Engineer: The target is the putative DNA-binding transcriptional regulator AlpA from Microbacteriaceae: MAQRTTPAGGEPAPLDPTRLDLTADGAPIMWTVEETAAFLGLTRHTLDVWRSSKAGGPVYVKIAGNRVRYFPADVRDWLIAQRRGS

The starting nanobody is: QVQLVESGGGLVQAGGSLRLSCVVSGSTISKYLVGWYRQAPGKQRELVAAISSVGMTIYVDSVKGRFTISKDNAKKTVYLQMNSLKPEDTADYFCNLDDLATGSLNVWGQGTQVTVSS

Folding the sequences together gives this model.
Amino acid sequence: MAQRTTPAGGEPAPLDPTRLDLTADGAPIMWTVEETAAFLGLTRHTLDVWRSSKAGGPVYVKIAGNRVRYFPADVRDWLIAQRRGS
Amino acid sequence: QVQLVESGGGLVQAGGSLRLSCVVSGSTISKYLVGWYRQAPGKQRELVAAISSVGMTIYVDSVKGRFTISKDNAKKTVYLQMNSLKPEDTADYFCNLDDLATGSLNVWGQGTQVTVSS
Repeated sequence: MAQRTTPAGGEPAPLDPTRLDLTADGAPIMWTVEETAAFLGLTRHTLDVWRSSKAGGPVYVKIAGNRVRYFPADVRDWLIAQRRGS
Repeated sequence: QVQLVESGGGLVQAGGSLRLSCVVSGSTISKYLVGWYRQAPGKQRELVAAISSVGMTIYVDSVKGRFTISKDNAKKTVYLQMNSLKPEDTADYFCNLDDLATGSLNVWGQGTQVTVSS
């Protein structure tokens, strides 16, 4: 599994494999930056800036060719964390 | 002012079904992330399901395959279809309307109680 990275720093919590969303064929579902931004109501640029400046955002992975992906479970965990501080 | 009103909760036997509704007044819902959360006694509020402005959905692991979130933008209504209910689904269920990009809108309903008996 590709290395998961916390944009704000620190080590991400381990991701339990049973929490992965899977395709019908059993492969892990991962979202692109565009898909993640669209889900959250943000822009791709916002997520790109958060990653490069280490200023926030969901845990992400880099896969072959330095392409950025997000697991939906990590996006859920990030979203929940944003609501605890309200 | 924006208001969210949940309905459809109640008492149901395990294995049963309920459909929750959340009617929004004072705003559209089409541009926002809309979610259902639940809170059981003694626990923190947890996300159950959310649906984005483009129709993408997420679910907490414990409800996948059993619950379906949907919405009707014209009726400004968000739904949660709950099938194969279990006693551990017992909680107050709340809907939420949020604009993460601006932080200018973060509105919750009063909640509707779901009680699942064995």

Analyst: The structures and binding effects, however plausible, are predictions rather than measurements.

Engineer: Numbering each chain sequentially, the first step gives the binder Ser52Trp and Tyr59Asp in CDR2 and Leu100Tyr in CDR3. Does this variant hold the target more tightly?

Analyst: Seemingly not; its predicted grip loosens. Neither it nor the starting design has a reliable placement on the target, so contacts cannot say why. The start remains the template, the best design so far, on which each step builds.

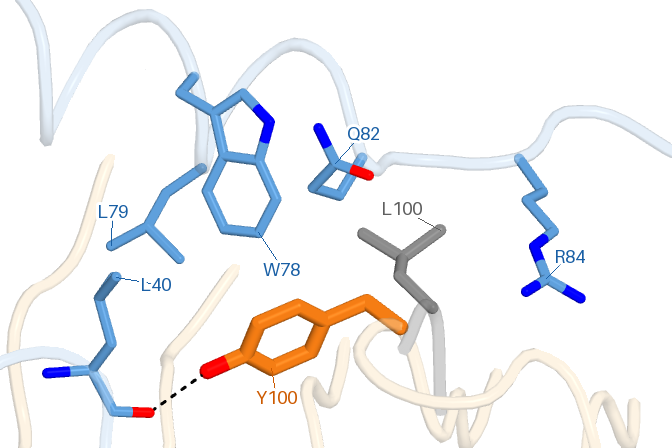
Leu100Tyr near target Leu40, Trp78 and Leu79, with the old binder overlaid on the new pose, the old side chain gray, the new orange and target residues blue. The close-ups each come from a single predicted structure, whose polar contacts are dashed; the text follows the consensus of the predictions, so the two can differ.

Engineer: What's the binding outcome of Ser52Thr, Ser53Gly and Tyr59Asp, all in CDR2?

Analyst: A predicted reduction, again without a dependable pose. Tyr59Asp appears in both losses, but never alone, so it cannot take the blame.

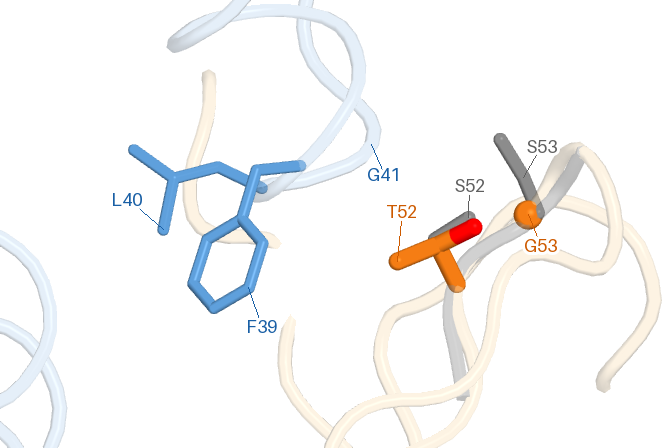
Ser52Thr and Ser53Gly near target Phe39, Leu40 and Gly41, with the old binder overlaid on the new pose.

Engineer: Do Leu33Lys in CDR1, Ala50Leu in CDR2 and Asn106Arg in CDR3 undermine the template?

Analyst: Yes, they undermine its predicted binding. They add positive charge and bulk, but where these land is uncertain.

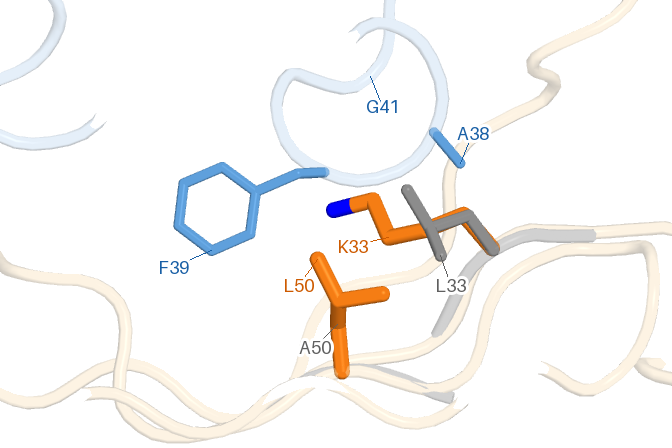
Leu33Lys and Ala50Leu near target Ala38, Phe39 and Gly41, with the old binder overlaid on the new pose.

Engineer: Would Leu100Pro compromise the binder's hold?

Analyst: Yes, that is the prediction. Proline restricts the backbone, which might not suit CDR3, though no trustworthy pose backs that up.

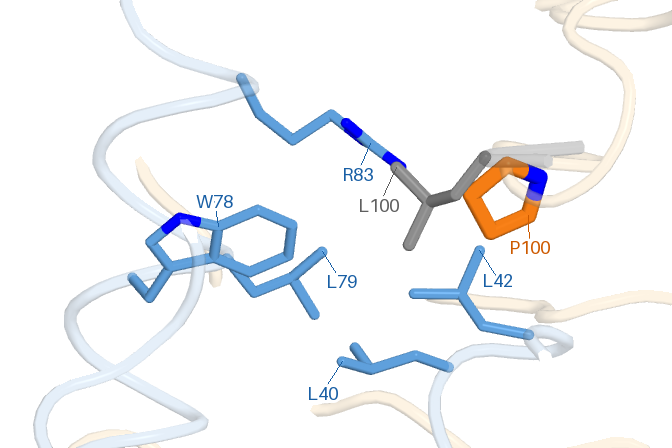
Leu100Pro with target Leu40, Leu42, Trp78 and Leu79.

Engineer: Is the variant with Thr57Asn in CDR2 and Asn106Asp a stronger binder?

Analyst: No, it's computed to be weaker. Its position is unsettled, so I cannot name a partner for the new amide or acid.

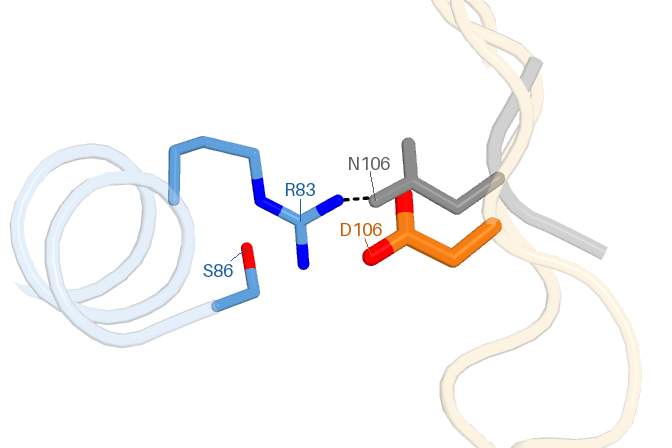
Asn106Asp with target Arg83 and Ser86.

Engineer: Would the Leu33Ala variant outcompete the template?

Analyst: No, it's expected to lose. Alanine strips hydrophobic surface from CDR1, but there are no reliable contacts to compare.

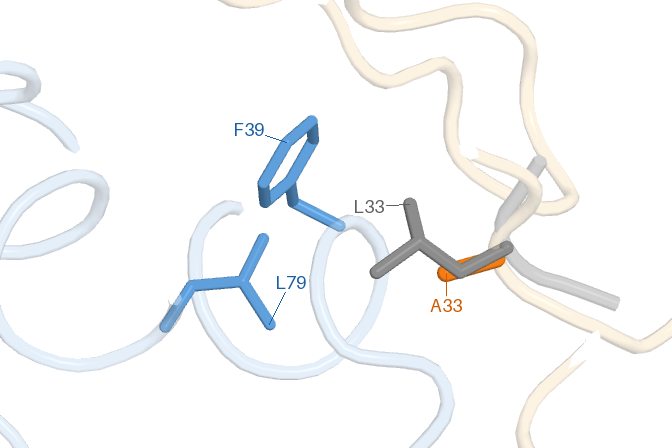
Leu33Ala with target Phe39 and Leu79.

Engineer: Does pairing Ser52Thr with Asp98Met in CDR3 tighten the hold?

Analyst: Seemingly not; the modelled grip loosens. Adding a methyl group and swapping an acid for a hydrophobic chain leaves the placement unresolved.

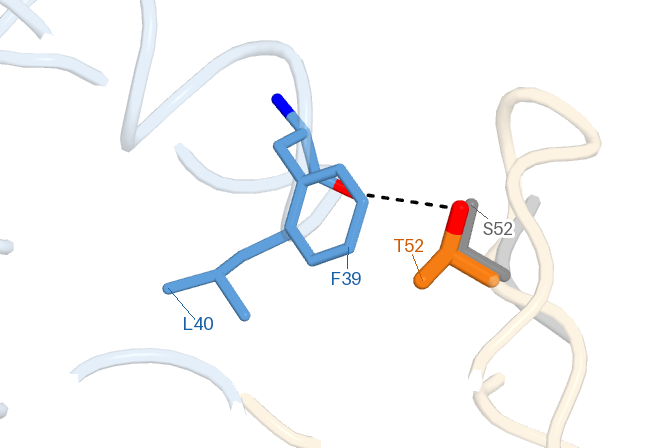
Ser52Thr near target Phe39 and Leu40, with the old binder overlaid on the new pose.

Engineer: What comes of Leu33Ile, Ser52Val and Asp98Asn?

Analyst: A reduction in predicted binding. They add branching near the backbone and remove a negative charge, with no clear interface to explain the result.

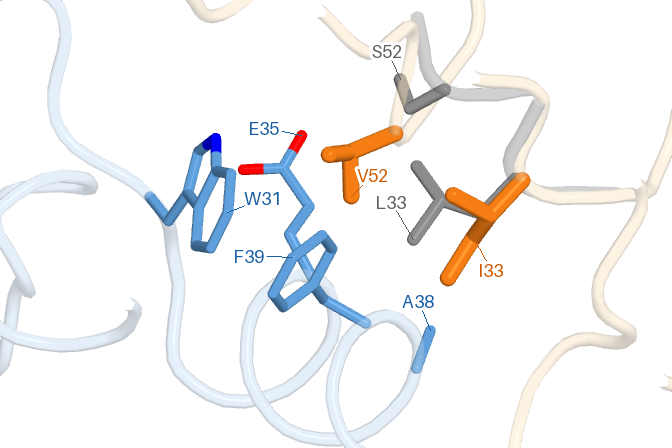
Leu33Ile and Ser52Val near target Trp31, Glu35 and Phe39, with the old binder overlaid on the new pose.

Engineer: Does Ser52Thr by itself undermine the template?

Analyst: Yes, computed binding suffers. Every larger replacement for Ser52 has been in a losing variant, so space may be limited, though without a firm pose that is conjecture.

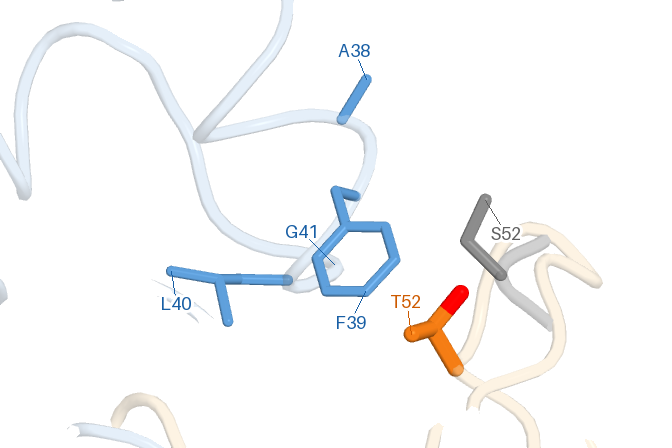
Ser52Thr with target Ala38, Phe39, Leu40 and Gly41.

Engineer: Would Ser53Asn with Asp98Arg compromise the hold?

Analyst: Likely so, by the predictions. The charge at binder position 98 reverses, but I can neither separate that from Ser53Asn nor place the binder with confidence.

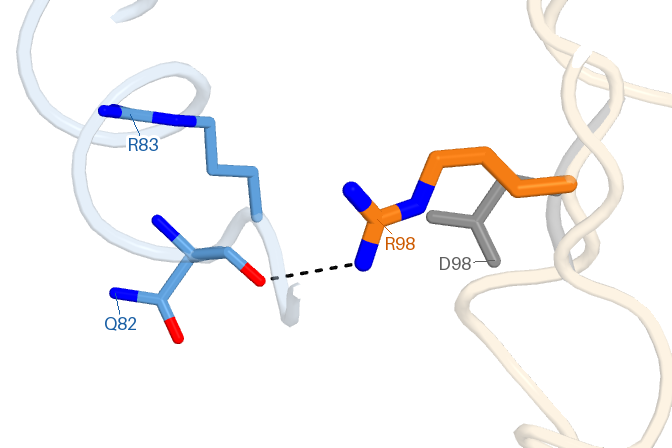
Asp98Arg with target Gln82 and Arg83.

Engineer: Does Asp99Arg, next door in CDR3, make a stronger binder?

Analyst: No, it's predicted to be weaker. This lone charge reversal yields no convincing pose either, and the start is still the template.

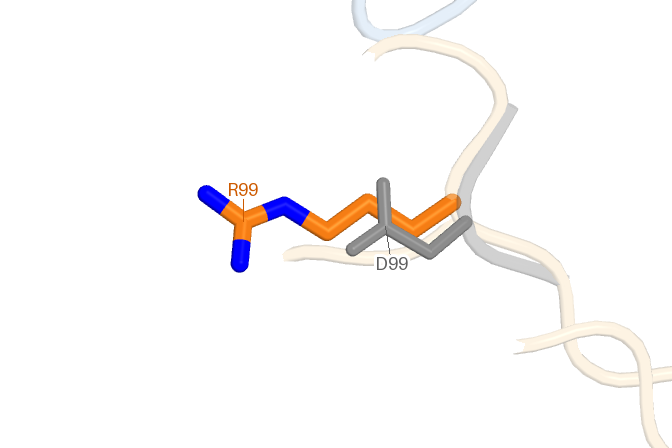
Asp99Arg, with no target residue near enough to draw.

Engineer: Would a variant with Ile58Thr in CDR2 outcompete the template?

Analyst: Yes, plausibly, and by a large predicted margin. The binder now takes a well-defined position, with Thr58 resting against target Phe39 and Arg76 and hydrogen bonding to that arginine. Threonine keeps isoleucine's branching but is smaller and carries a hydroxyl, which probably suits a spot where an aromatic ring meets a charged group. This becomes the template.

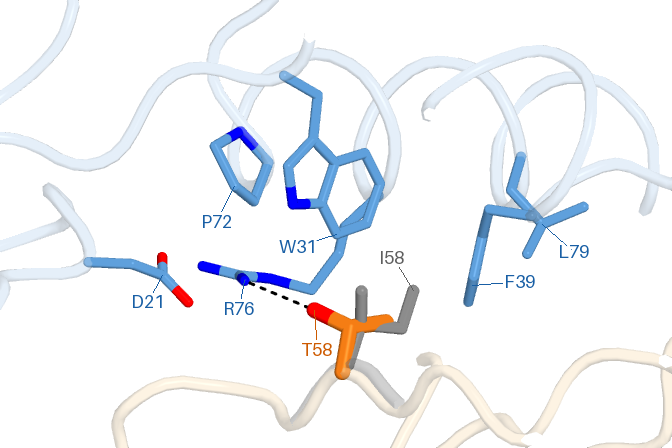
Ile58Thr with target Asp21, Trp31, Phe39 and Arg76.

Engineer: With Val54Asn in CDR2, plus Asn96Asp and Asp98Glu in CDR3, does it hold on more tightly?

Analyst: Seemingly not; the predicted grip loosens sharply. Asp96 forms a salt bridge with target Arg83, which Asn96 only grazed, and Glu98 keeps Asp98's bridge to it. Asn54 merely brushes target Ala38, where valine packed.

Elsewhere, binder Leu47 replaces Tyr37 against target Ile80, binder Leu100 meets target Leu79, and binder Gln44 leaves target Arg84. These shifts don't readily explain so large a loss, but an extra salt bridge is evidently no guarantee.

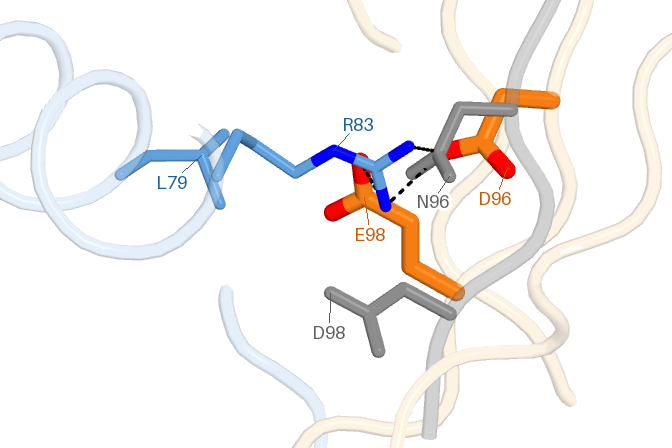
Asp98Glu and Asn96Asp with target Leu79 and Arg83.

Engineer: What's the binding outcome of Ser52Gly, Val54Asn and Asp98Glu?

Analyst: A predicted improvement, and all three join the template. Gly52 gives up most of serine's contact with target Phe39. Asn54 retains valine's packing against target Ala38 and adds a hydrogen bond to the backbone of target Glu35, while binder Ser53 gains one to the backbone of Ala38. Glycine may let CDR2 settle against this helix.

The gain comes although Glu98 loses the salt bridge to target Arg83, and binder Met56 and Gln44 leave target Phe39 and Arg84, respectively. Binder Leu47 again takes over from Tyr37 at target Ile80.

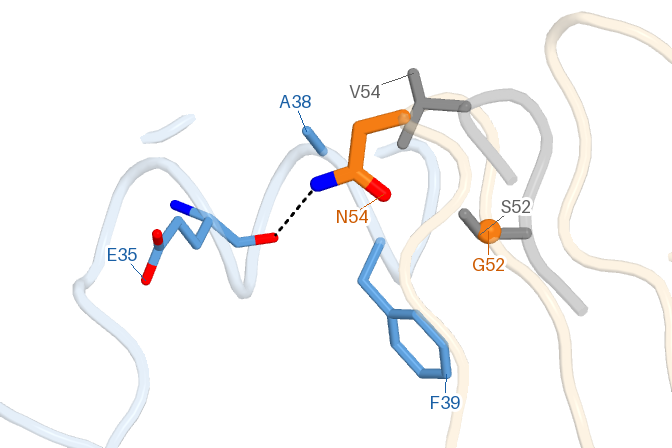
Val54Asn and Ser52Gly with target Glu35, Ala38 and Phe39.

Engineer: Does Asn96Asp undermine what this template does well?

Analyst: No, it keeps pace in the predictions, and the template retains Asn96. That asparagine has no steady target partner, whereas aspartate forms a salt bridge with target Arg83, which also gains a hydrogen bond from binder Asn106. The cost of pulling water off the charges may cancel the benefit.

This variant differs from the much weaker Val54Asn, Asn96Asp and Asp98Glu variant only by Gly52, which suggests that glycine matters in this setting.

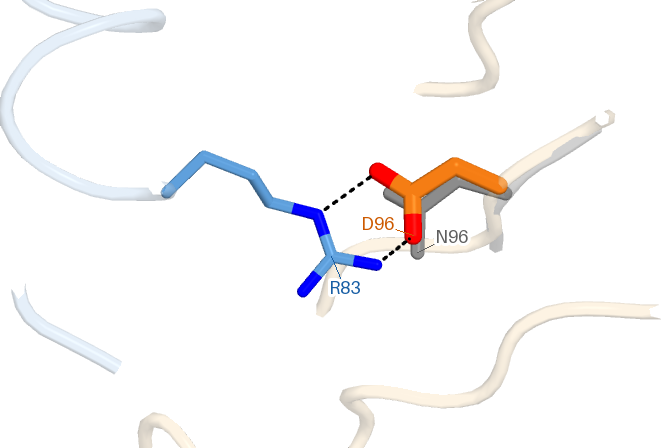
Asn96Asp with target Arg83.

Engineer: Would Leu33Phe, with Ala101Phe in CDR3, compromise the hold?

Analyst: Yes, the predicted loss is severe, and the binder no longer has a reliable placement. In the template, Leu33 lies against target Phe39 and Leu79, while Ala101 skims target Gly41 and Leu42. The rings may be too bulky there, but either mutation could be responsible.

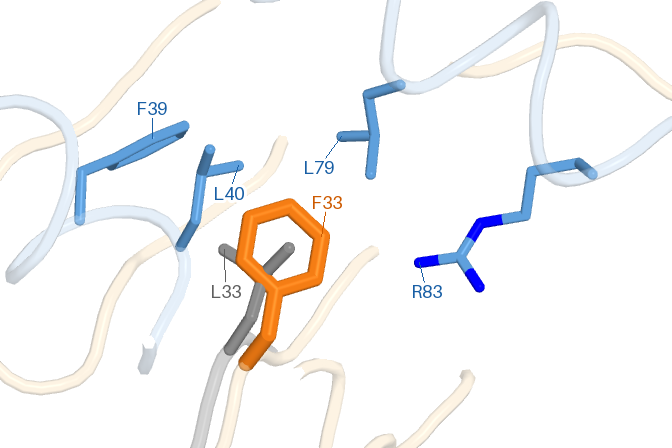
Leu33Phe with target Phe39, Leu40, Leu79 and Arg83.

Engineer: Is the variant with Leu33Pro and Ala50Leu a stronger binder?

Analyst: Yes, it's computed to be stronger, and becomes the template. Pro33 sits against target Leu40, giving up leucine's contacts with Phe39 and Leu79. Leu50 keeps alanine's contact with target Phe39 and extends to Arg76 and Leu79, so it may fill the space Leu33 vacates. Neither mutation earns sole credit, and Ala50Leu was earlier part of a losing combination.

Binder Ser53 also gains a backbone-to-backbone hydrogen bond with target Phe39, and binder Asn54 and Met56 close around that residue as Thr58 leaves it. Binder Asp61 loses its salt bridges to target Arg19 and Arg76.

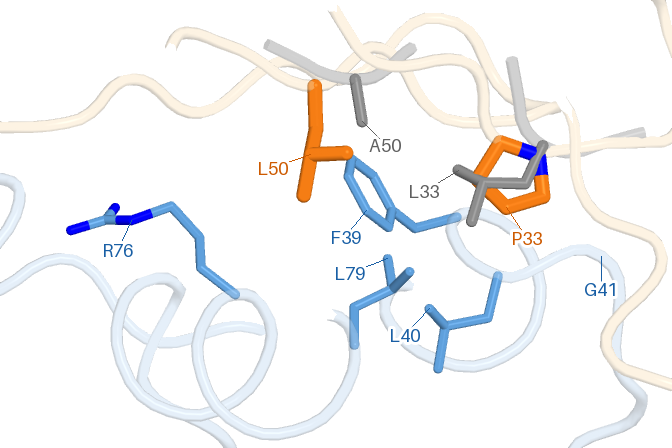
Leu33Pro and Ala50Leu with target Phe39, Leu40, Arg76 and Leu79.

Engineer: Would the Thr58Met variant outcompete the template?

Analyst: No, it's expected to lose badly. In this template, Thr58 hydrogen bonds to target Asp21 and Arg76 and lies against Trp31 and Arg76. Methionine extends that packing to target Phe39 and Val75 but forfeits the hydrogen bonds. Binder Leu50 also parts from target Arg76, binder Trp108 from target Arg83, and binder Lys64 from the backbone of target Leu20.

Since isoleucine and methionine both fare far worse than threonine, the site seems to favor a small side chain with a hydroxyl over more hydrophobic surface.

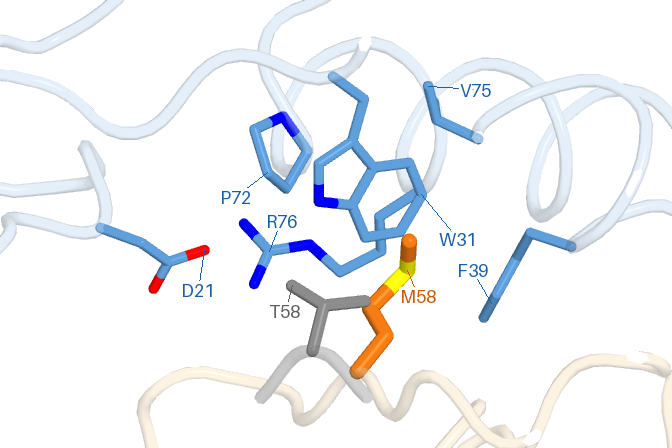
Thr58Met with target Asp21, Trp31, Phe39, Val75 and Arg76.

Engineer: Does the variant with Ser53Asn, Thr57Trp and Asn96Ser hold on more tightly?

Analyst: Seemingly not; its modelled grip loosens greatly, so the template stands. Asn53 keeps the backbone pairing with target Phe39 but loses serine's hydrogen bond to the backbone of Ala38. Trp57, like threonine, only grazes target Trp31 and Phe39.

Ser96 gains a hydrogen bond to target Arg83 and binder Glu98 leans on that arginine, but binder Thr58 and Lys64 lose their hydrogen bonds to target Asp21 and Leu20, respectively. The disrupted bonding around CDR2 may be the cause, though no single mutation can be blamed.

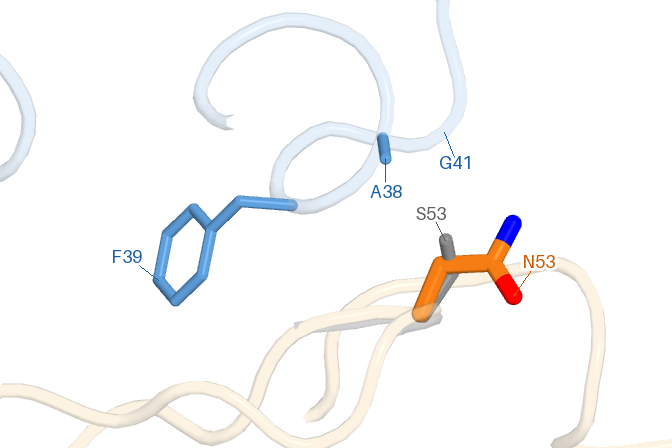
Ser53Asn with target Ala38, Phe39 and Gly41.

Engineer: Which design comes out best overall?

Analyst: The one carrying Leu33Pro, Ala50Leu, Ser52Gly, Val54Asn, Ile58Thr and Asp98Glu. It has a confidently modelled interface and is predicted to bind far better than the start.

Its sequence is: QVQLVESGGGLVQAGGSLRLSCVVSGSTISKYPVGWYRQAPGKQRELVALIGSNGMTTYVDSVKGRFTISKDNAKKTVYLQMNSLKPEDTADYFCNLEDLATGSLNVWGQGTQVTVSS

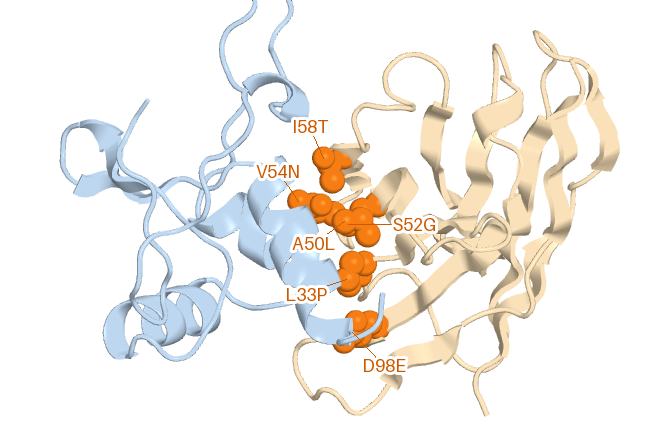
The whole final complex, with the target pale blue, the binder pale orange and side chains that differ from the start as orange spheres.

Engineer: What does this target want from a binder?

Analyst: The predictions favor an interface led by CDR2. The clearest preference is for small, polar threonine at binder position 58, bonding to target Asp21 and Arg76, supported by the binder's Tyr59 backbone and Lys64. They also favor glycine at 52, with Ser53 and Asn54 hydrogen bonding to the target backbone at Glu35, Ala38 and Phe39.

Around those bonds, they favor fitted hydrophobic packing: binder Leu50 and Met56 on target Phe39, binder Pro33 on target Leu40, and binder Leu100 among target Leu40, Leu42, Trp78 and Leu79. From the framework, Leu47 covers target Arg76 and Ile80, while aromatic Tyr37 and Trp108 lie against target Arg83.

They argue against larger hydrophobic residues at binder position 58. More tentatively, since these mutations came in groups, they disfavor bulky rings at 33 and 101 and replacing Ser53. An added salt bridge to target Arg83 brings no clear predicted gain, so preserving CDR2's hydrogen bonds and its packing around target Phe39 comes first.